Molecular recognition of a YbgC/FadM family thioesterase by a minibinder

The target was a YbgC/FadM family acyl-CoA thioesterase from Betaproteobacteria, possibly one domain of the full protein. Its site combined an exposed β-strand edge with a neighbouring helical surface.

Target sequence: MTLGAPANEAAFESRLRVYYEDTDAGGIVYHANWLRYFERVRTDWLRSLGAVHRELAQRDGVLLVVRDMHIDYRLPAALDDELRVDVGLLEARRASLRLRQSAWSVPDGRLLVQAELRVAAIDARHHRAAGLPRWLLARLASPPNTAPPHQGPCR

Starting binder, 64 residues: MVFDIRVGDEAAEVEVIDGGRSVRIRRIPPSQADGFAAGYDPADPENRRYLRMARDLAEVLVKQ

Backbone model:
Amino acid sequence: MTLGAPANEAAFESRLRVYYEDTDAGGIVYHANWLRYFERVRTDWLRSLGAVHRELAQRDGVLLVVRDMHIDYRLPAALDDELRVDVGLLEARRASLRLRQSAWSVPDGRLLVQAELRVAAIDARHHRAAGLPRWLLARLASPPNTAPPHQGPCR
Amino acid sequence: MVFDIRVGDEAAEVEVIDGGRSVRIRRIPPSQADGFAAGYDPADPENRRYLRMARDLAEVLVKQ
């Protein structure tokens, strides 16, 4: 059952395949590479809300950065595996988001890796704490079924 | 195996939780790690592995 609530279900997901470049000498996905998978899915999720990184910086003066992460490696993935990687919103605050991201084996649905992280807004000029754009907070509070790209200006 | 990573302006701190062990590694610049932490025993053969993993995670996370 999916309700779109941050605590229970993912807001966005993608499928991907493990390629040679993702693996170590042991033939499994290198542990740091999971962060790259998660980052790509997070970026695509934000794009789906109209939050394109370059435009956030240019139009809203905001960069998003990871401040912390708790990551739990449960099961490996190997070359040619198909994965489902997701992102869900746990909490939205004025200047940060708490997210959960999970990676699942597609054939059997087993949970491979799971993370909880905080993404914070900083100003693009001086990299000091900043508020998330209000239009983005509004989109996060009321996610649409099919969202048009947001144009950036709060008006 | 669990990693708790905090990213600061100049360095990261990583706590590694592996079975019954907990090792905290601090002052991980993008290209190296110090290994000064509570629970870190340089004689433990797993601690080099933890340090390498922590360094690699920090290097990825500090990039945007």

The binder's first strand paired with the target strand running from Arg67 to Tyr73, while its helix lay against target Tyr30, His31, Ala32, Leu35 and Arg36. All structures and outcomes here were computed rather than measured. Each variant was made from, and compared with, the working design, meaning the best found up to that point.

1. The first variant had valine in place of Met1, whose backbone paired with target Tyr73, and serine in place of Met53, which lay against target His31 and hydrogen-bonded to it. The mutations seemed to leave predicted affinity lower, and were dropped. Val1 added side-chain contact with Tyr73, and Ser53 still bonded to His31. The contacts offered no clear explanation.

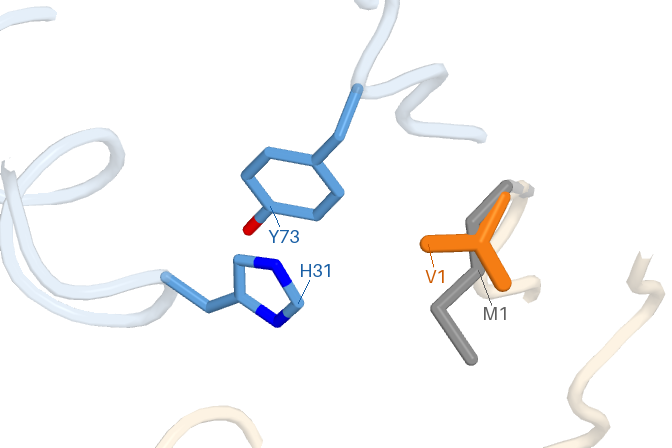
Valine in place of binder Met1, near target His31 and Tyr73, with the old side chain gray, the new one orange and target residues blue. Here and below, any dashes link polar atoms that lie close in one sampled model; the discussion ignores those that don't recur across predictions.

2. Valine went in place of Leu61, a helix residue touching target Leu35, Val66 and Met69, and tyrosine in place of Gln64, a loop residue grazing target Leu64 and Val65. Incorporating them was predicted to reduce affinity sharply. Tyr64 rested on Val65, but Val61 no longer reached Met69, so poorer filling of that hydrophobic patch may have contributed.

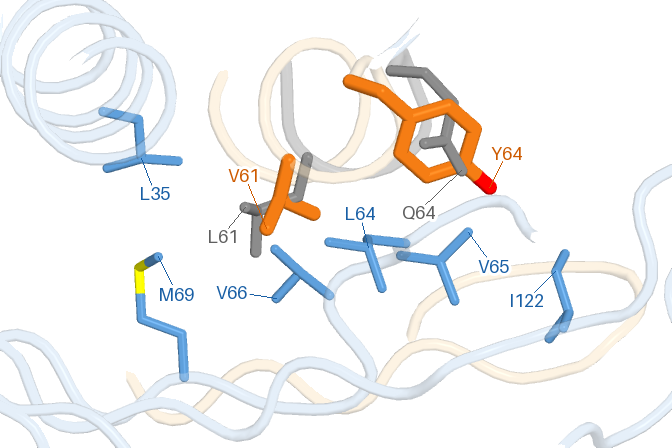
Tyrosine in place of binder Gln64 and valine in place of Leu61, with target Leu35, Leu64, Val65, Val66, Met69 and Ile122.

3. This variant carried glutamine in place of Met53, beside target His31, and alanine in place of Leu61, on the hydrophobic patch. The computed verdict was that they seemed to hurt binding. Gln53 preserved the His31 contacts and binder Gln64 gained contact with target Val66, but Ala61 only brushed Leu35 and Val66. A methyl group was probably too small to cover that surface.

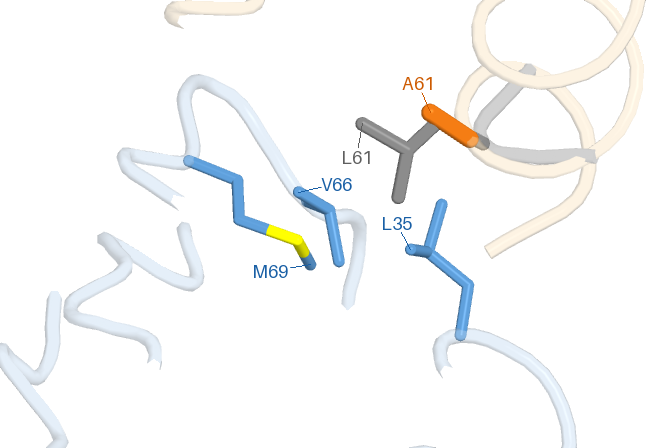
Alanine in place of binder Leu61, with target Leu35, Val66 and Met69.

4. Methionine was put in place of Val7, which paired with and lay against target Arg67, and valine in place of Leu57, which touched target His31, Ala32 and Leu35. The pair merited a look for leaving predicted binding about the same, and was not kept. Met7 retained the Arg67 contacts. Val57 lost His31, but binder Phe3 now touched it, perhaps compensating.

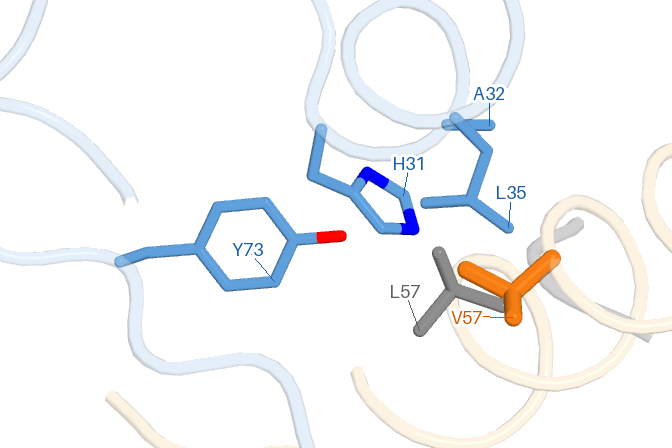
Valine in place of binder Leu57, with target His31, Ala32, Leu35 and Tyr73.

5. Isoleucine went in place of Val7, opposite target Arg67, and arginine in place of Ser22, a third-strand residue with no steady target contact. With these mutations, the modelled association seemed to improve, and the variant became the working design. Ile7 made the same contacts as valine and Arg22 made no lasting ones, leaving the gain unexplained.

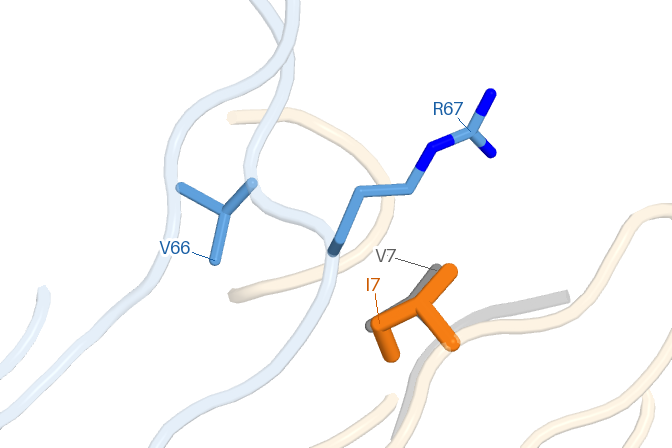
Isoleucine in place of binder Val7, with target Val66 and Arg67.

6. Threonine was tried in place of Val2, which touched target His70 and Asp72, with isoleucine in place of Leu57, now against target Ala32 and Leu35. The swap gave a weaker predicted binder. Thr2 kept its neighbours, Ile57 traded Leu35 for target His31 and Tyr73, and binder Ile5 gained contact with target Met69. None of this clearly accounted for the decline.

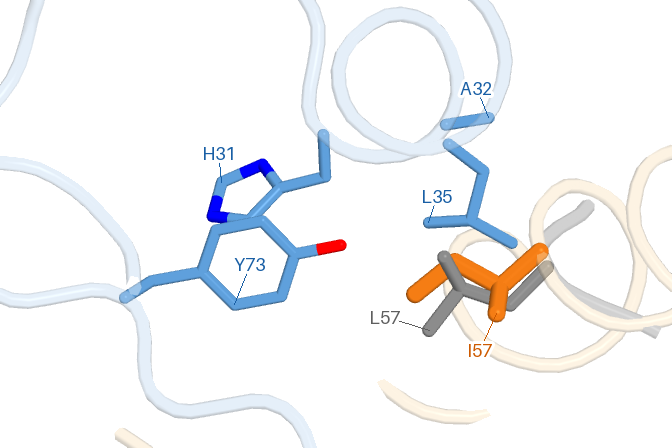
Isoleucine in place of binder Leu57, with target His31, Ala32, Leu35 and Tyr73.

7. Alanine went in place of Ile7, against target Arg67, and proline in place of Gln64. In the working design, this glutamine hydrogen-bonded to target Arg42 and the Leu35 backbone and touched Glu39. The mutations appeared to leave predicted affinity far lower. Ala7 kept only its backbone pairing, and Pro64 had no stable contact. Proline lacks glutamine's hydrogen-bonding amide, a likely part of the cost.

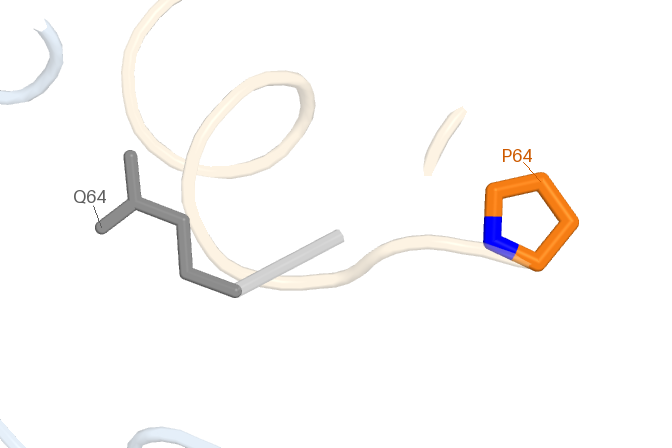
Proline in place of binder Gln64, with the old binder laid onto the new pose and no target residue close enough to draw.

8. This variant had tryptophan in place of Met1, paired with target Tyr73, and valine in place of Asp56, a helix residue hydrogen-bonded to target Tyr30. Incorporating both was expected to reduce affinity greatly. Trp1 added contact with the Tyr73 side of the site, but Val56 left Tyr30 and only skimmed target His31 and Ala32. Valine's side chain cannot accept a hydrogen bond, which plausibly mattered.

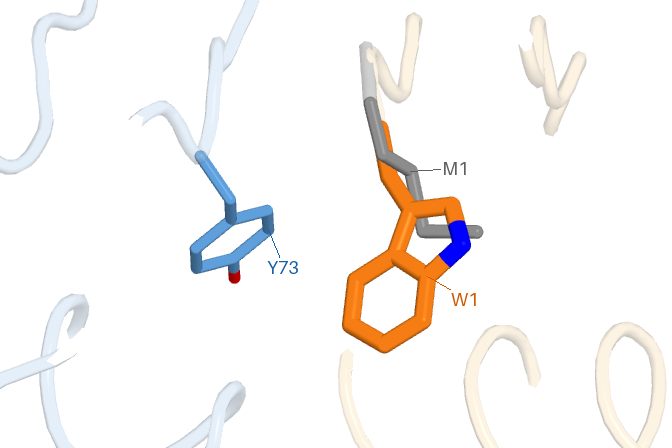
Tryptophan in place of binder Met1, with target Tyr73.

9. Tyrosine went in place of Met1 and valine in place of Ile5, residues whose backbones paired with target Tyr73 and Met69, respectively. By prediction, the combination seemed to hurt binding badly. Both pairings survived, so the contacts did not explain the loss.

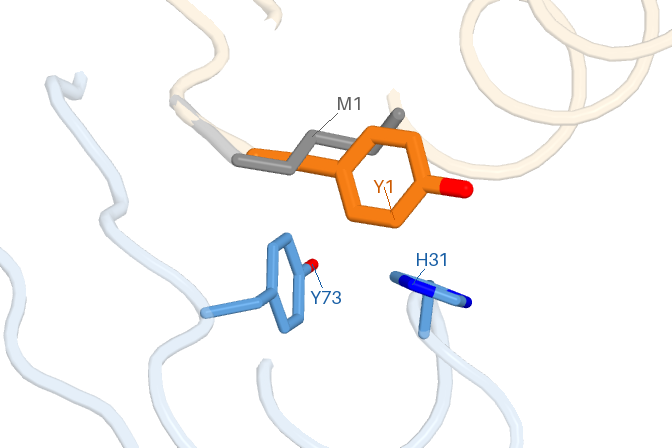
Tyrosine in place of binder Met1, with target His31 and Tyr73.

10. Asparagine was put in place of Asp4, which touched and hydrogen-bonded to target His70, and isoleucine in place of Leu57, against target Ala32 and Leu35. The variant was instructive for hardly moving predicted binding, and was set aside. Asn4 kept the hydrogen bond, suggesting that it needed no negative charge. Ile57 again exchanged Leu35 for target His31 and Tyr73.

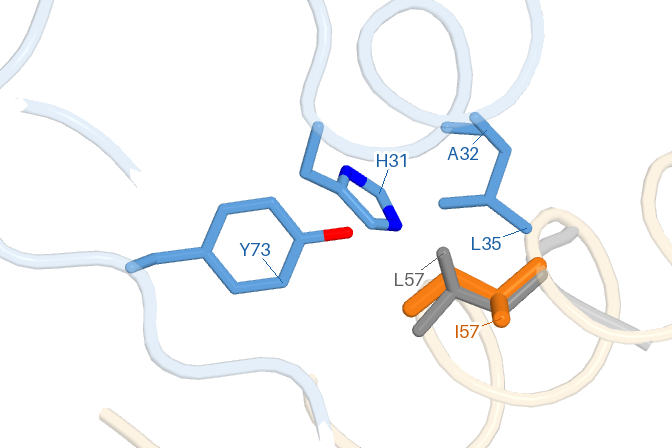
Isoleucine in place of binder Leu57, with target His31, Ala32, Leu35 and Tyr73.

11. Threonine went in place of Val2, against target His70 and Asp72, and glycine in place of binder Gln32, a loop residue without steady target contact. With these, the modelled association seemed to improve, and this became the working design. The pose shifted, and the third strand took over from the first: binder Arg21 and Val23 paired with target Tyr73 and Ile71, and Arg22 met Asp72. Neither Thr2 nor Gly32 held any contact. The arginine-rich strand may have suited this acidic edge better, though neither mutation could be credited alone.

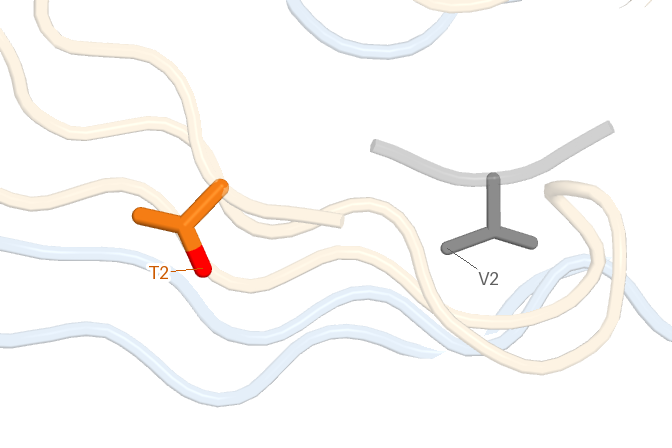
Threonine in place of binder Val2, with the old binder laid onto the new pose and no target residue near enough to draw.

12. Serine was tried in place of Arg24, which lay against target His70, with tyrosine in place of Gln64, which now also paired with the target Val66 backbone. The exchange produced a weaker predicted binder. Ser24 lost contact, Tyr64 moved to target Leu63, Val65 and His127, and the first strand returned to the target's edge. Either lost interaction might have helped secure the third-strand pose.

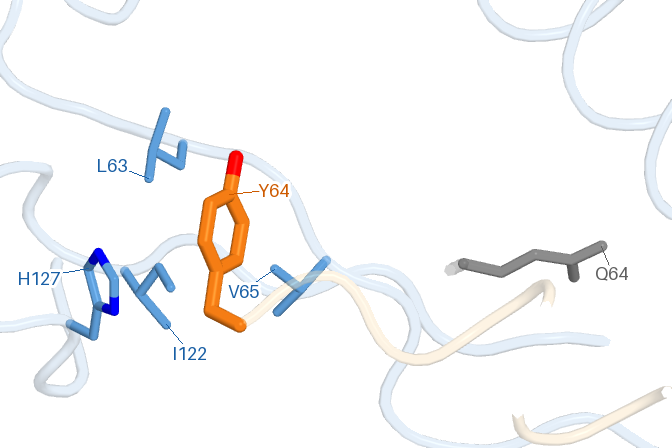
Tyrosine in place of binder Gln64, with the old binder laid onto the new pose and target Leu63, Val65, Ile122 and His127 shown.

13. Serine went in place of Ala54, a helix residue without lasting target contact, and isoleucine in place of Leu57, against target Ala32 and Leu35. Predicted affinity seemed to stay about where it was, and the working design stood. Ser54 remained uninvolved and Ile57 touched only Ala32. Binder Ile25 gained contact with target Met69 and Ile71, possibly offsetting the loss of Leu35.

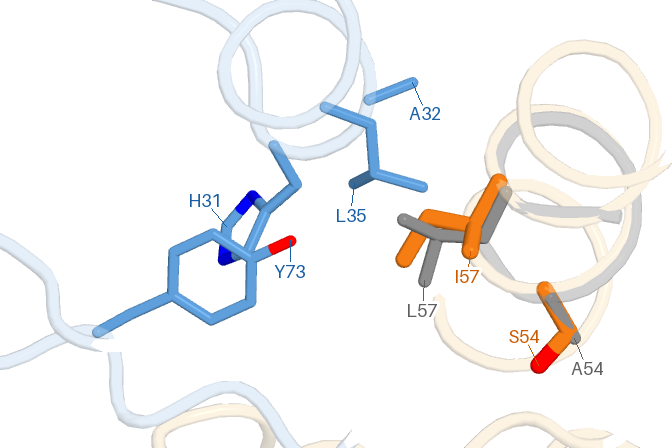
Isoleucine in place of binder Leu57 and serine in place of Ala54, with target His31, Ala32, Leu35 and Tyr73.

14. This variant had leucine in place of Met53, against target His31, and isoleucine in place of Leu57, against target Ala32 and Leu35. Incorporating them was predicted to reduce affinity. Leu53 still touched His31, and Ile57 behaved as in the preceding variant. That comparison hinted that methionine's flexible, unbranched chain fitted better at position 53.

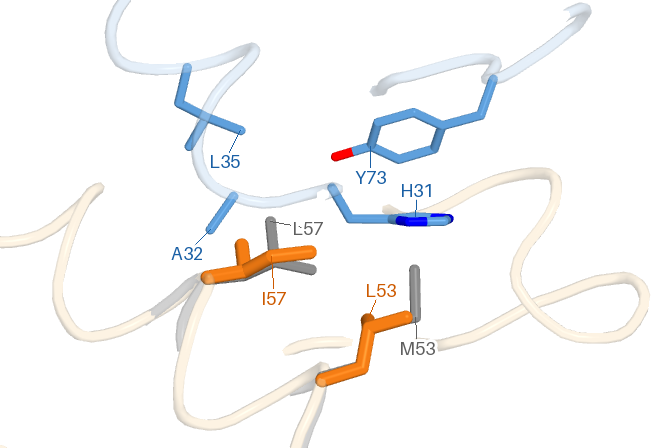
Isoleucine in place of binder Leu57 and leucine in place of Met53, with target His31, Ala32, Leu35 and Tyr73.

15. Glutamine went in place of Met53, beside target His31, and lysine in place of Gln64, which bonded to target Leu35, Arg42 and Val66. The computed assessment was that these seemed to hurt binding. Gln53 stayed on His31, but Lys64 found no steady partner. Binder Val23 and Leu61 also lost side-chain contact with target Tyr73 and Leu35, respectively. Lysine's side chain cannot accept a hydrogen bond and may have been repelled by Arg42.

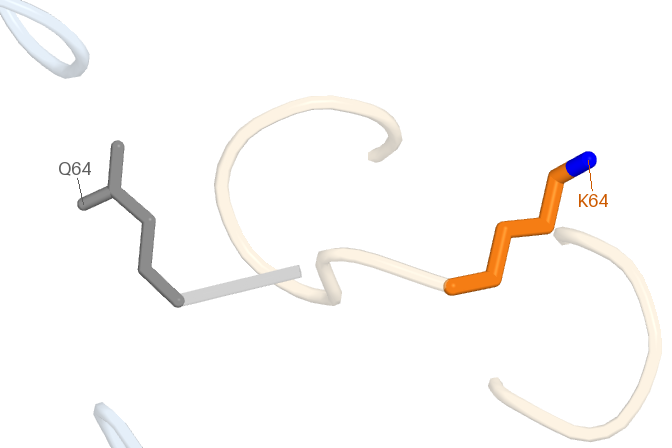
Lysine in place of binder Gln64, with the old binder laid onto the new pose and no target residue close enough to draw.

16. Glycine was put in place of Leu57, against target Ala32 and Leu35, and tryptophan in place of Gln64, beside target Glu39 and Arg42. The pair deserved notice for severely impairing predicted binding. No reliable arrangement of the complex emerged, so new contacts could not be assigned. Glycine removes hydrophobic surface and tends to destabilize helices, while tryptophan may have been too bulky for glutamine's niche.

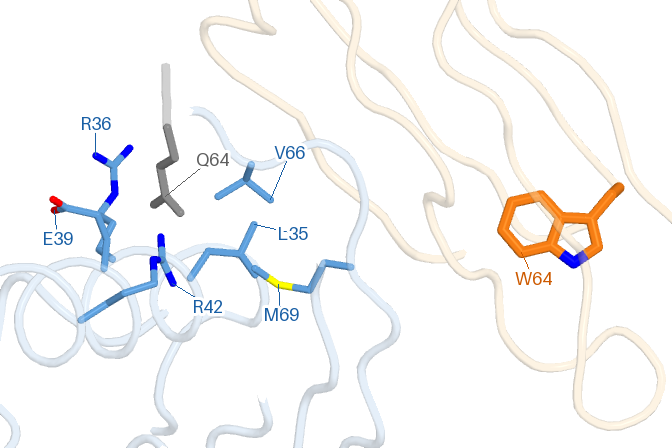
Tryptophan in place of binder Gln64, with the variant laid onto the earlier pose beside target Leu35, Arg36, Glu39, Arg42, Val66 and Met69.

17. Tyrosine went in place of Arg24, against target His70, and serine in place of Asp56, bonded to target Tyr30. With these, the modelled association seemed to deteriorate. Ser56 kept the hydrogen bond, but Tyr24 had no steady contact and the first-strand pairing returned. As with variant 12, this suggested that Arg24 helped hold the third strand on the target.

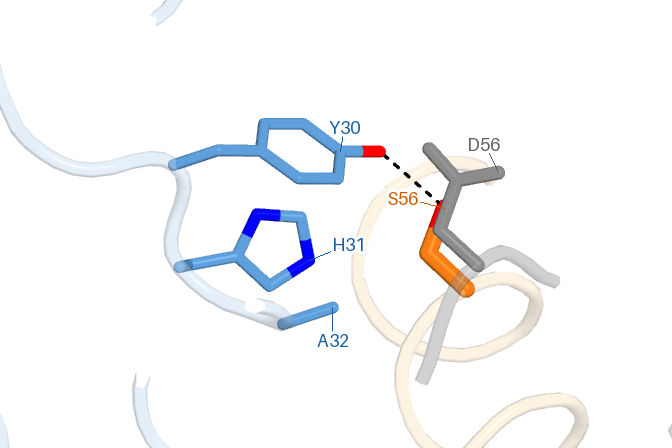
Serine in place of binder Asp56, with target Tyr30, His31 and Ala32.

18. Tyrosine was tried both in place of Arg21, paired with target Tyr73, and in place of Leu57, against target Ala32 and Leu35. The swap yielded a much weaker predicted binder. Both rings touched target His31 and Tyr73, but position 21 lost its backbone pairing, and binder Arg22 and Arg24 left target Asp72 and His70. Crowding by the rings may have prised the strands apart.

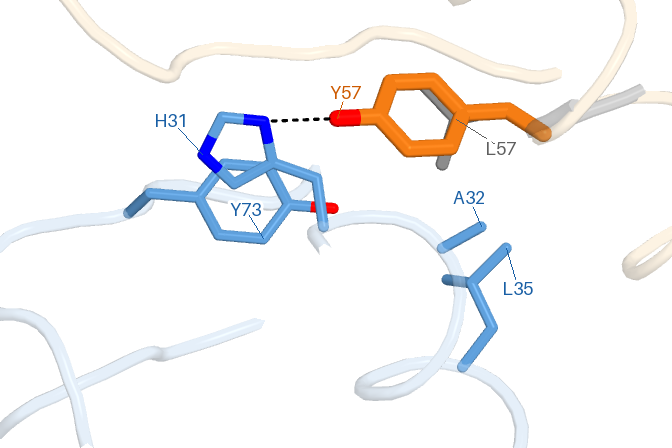
Tyrosine in place of binder Leu57, with target His31, Ala32, Leu35 and Tyr73.

19. Lysine went in place of Arg27, which paired with target Arg67 and bonded to the Val66 backbone, and phenylalanine in place of Leu61, against target Leu35 and Val66. These seemed to leave predicted affinity essentially unchanged, and were not adopted. Lys27 kept only the strand pairing. Phe61 touched Val66 and target Asp68, while binder Gln64 picked up contact with Leu35, perhaps balancing the losses.

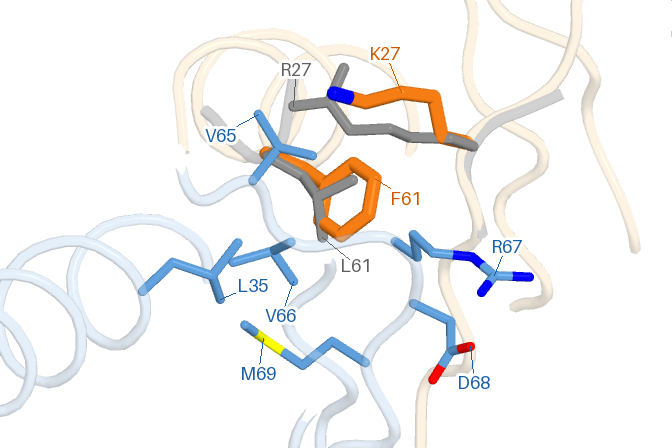
Phenylalanine in place of binder Leu61 and lysine in place of Arg27, with target Leu35, Val65, Val66, Arg67, Asp68 and Met69.

The best design overall was variant 11, with threonine in place of Val2, isoleucine in place of Val7, arginine in place of Ser22 and glycine in place of Gln32. It was predicted to bind far better than the starting design, through a confidently modelled interface.

Final binder: MTFDIRIGDEAAEVEVIDGGRRVRIRRIPPSGADGFAAGYDPADPENRRYLRMARDLAEVLVKQ

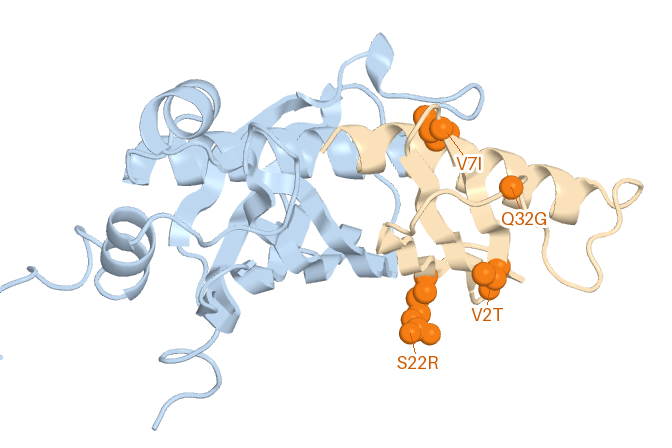
The final complex, with the target pale blue, the binder pale orange and side chains differing from the start shown as orange spheres.

Because mutations came in pairs, preferences at single positions remained inferences. The predictions favored a binder strand pairing through positions 21, 23, 25 and 27 with target Tyr73, Ile71, Met69 and Arg67. Arginines at binder positions 22, 24 and 26 lay against target Asp72, His70 and Asp68, while lysine was tolerated at 27.

On the binder helix, they favored methionine at 53 against target His31 and aspartate at 56 to hydrogen-bond with Tyr30. Medium aliphatic side chains at 57 and 60, and leucine or possibly phenylalanine at 61, covered the surface around target Ala32, Leu35 and Val66. Glutamine at binder position 64 supplied a neutral amide near the Leu35 backbone and Arg42, and every variant replacing it fared worse. The predictions argued against losing binder Arg24, shrinking Leu61, putting glycine at 57, and crowding aromatic rings together at 21 and 57.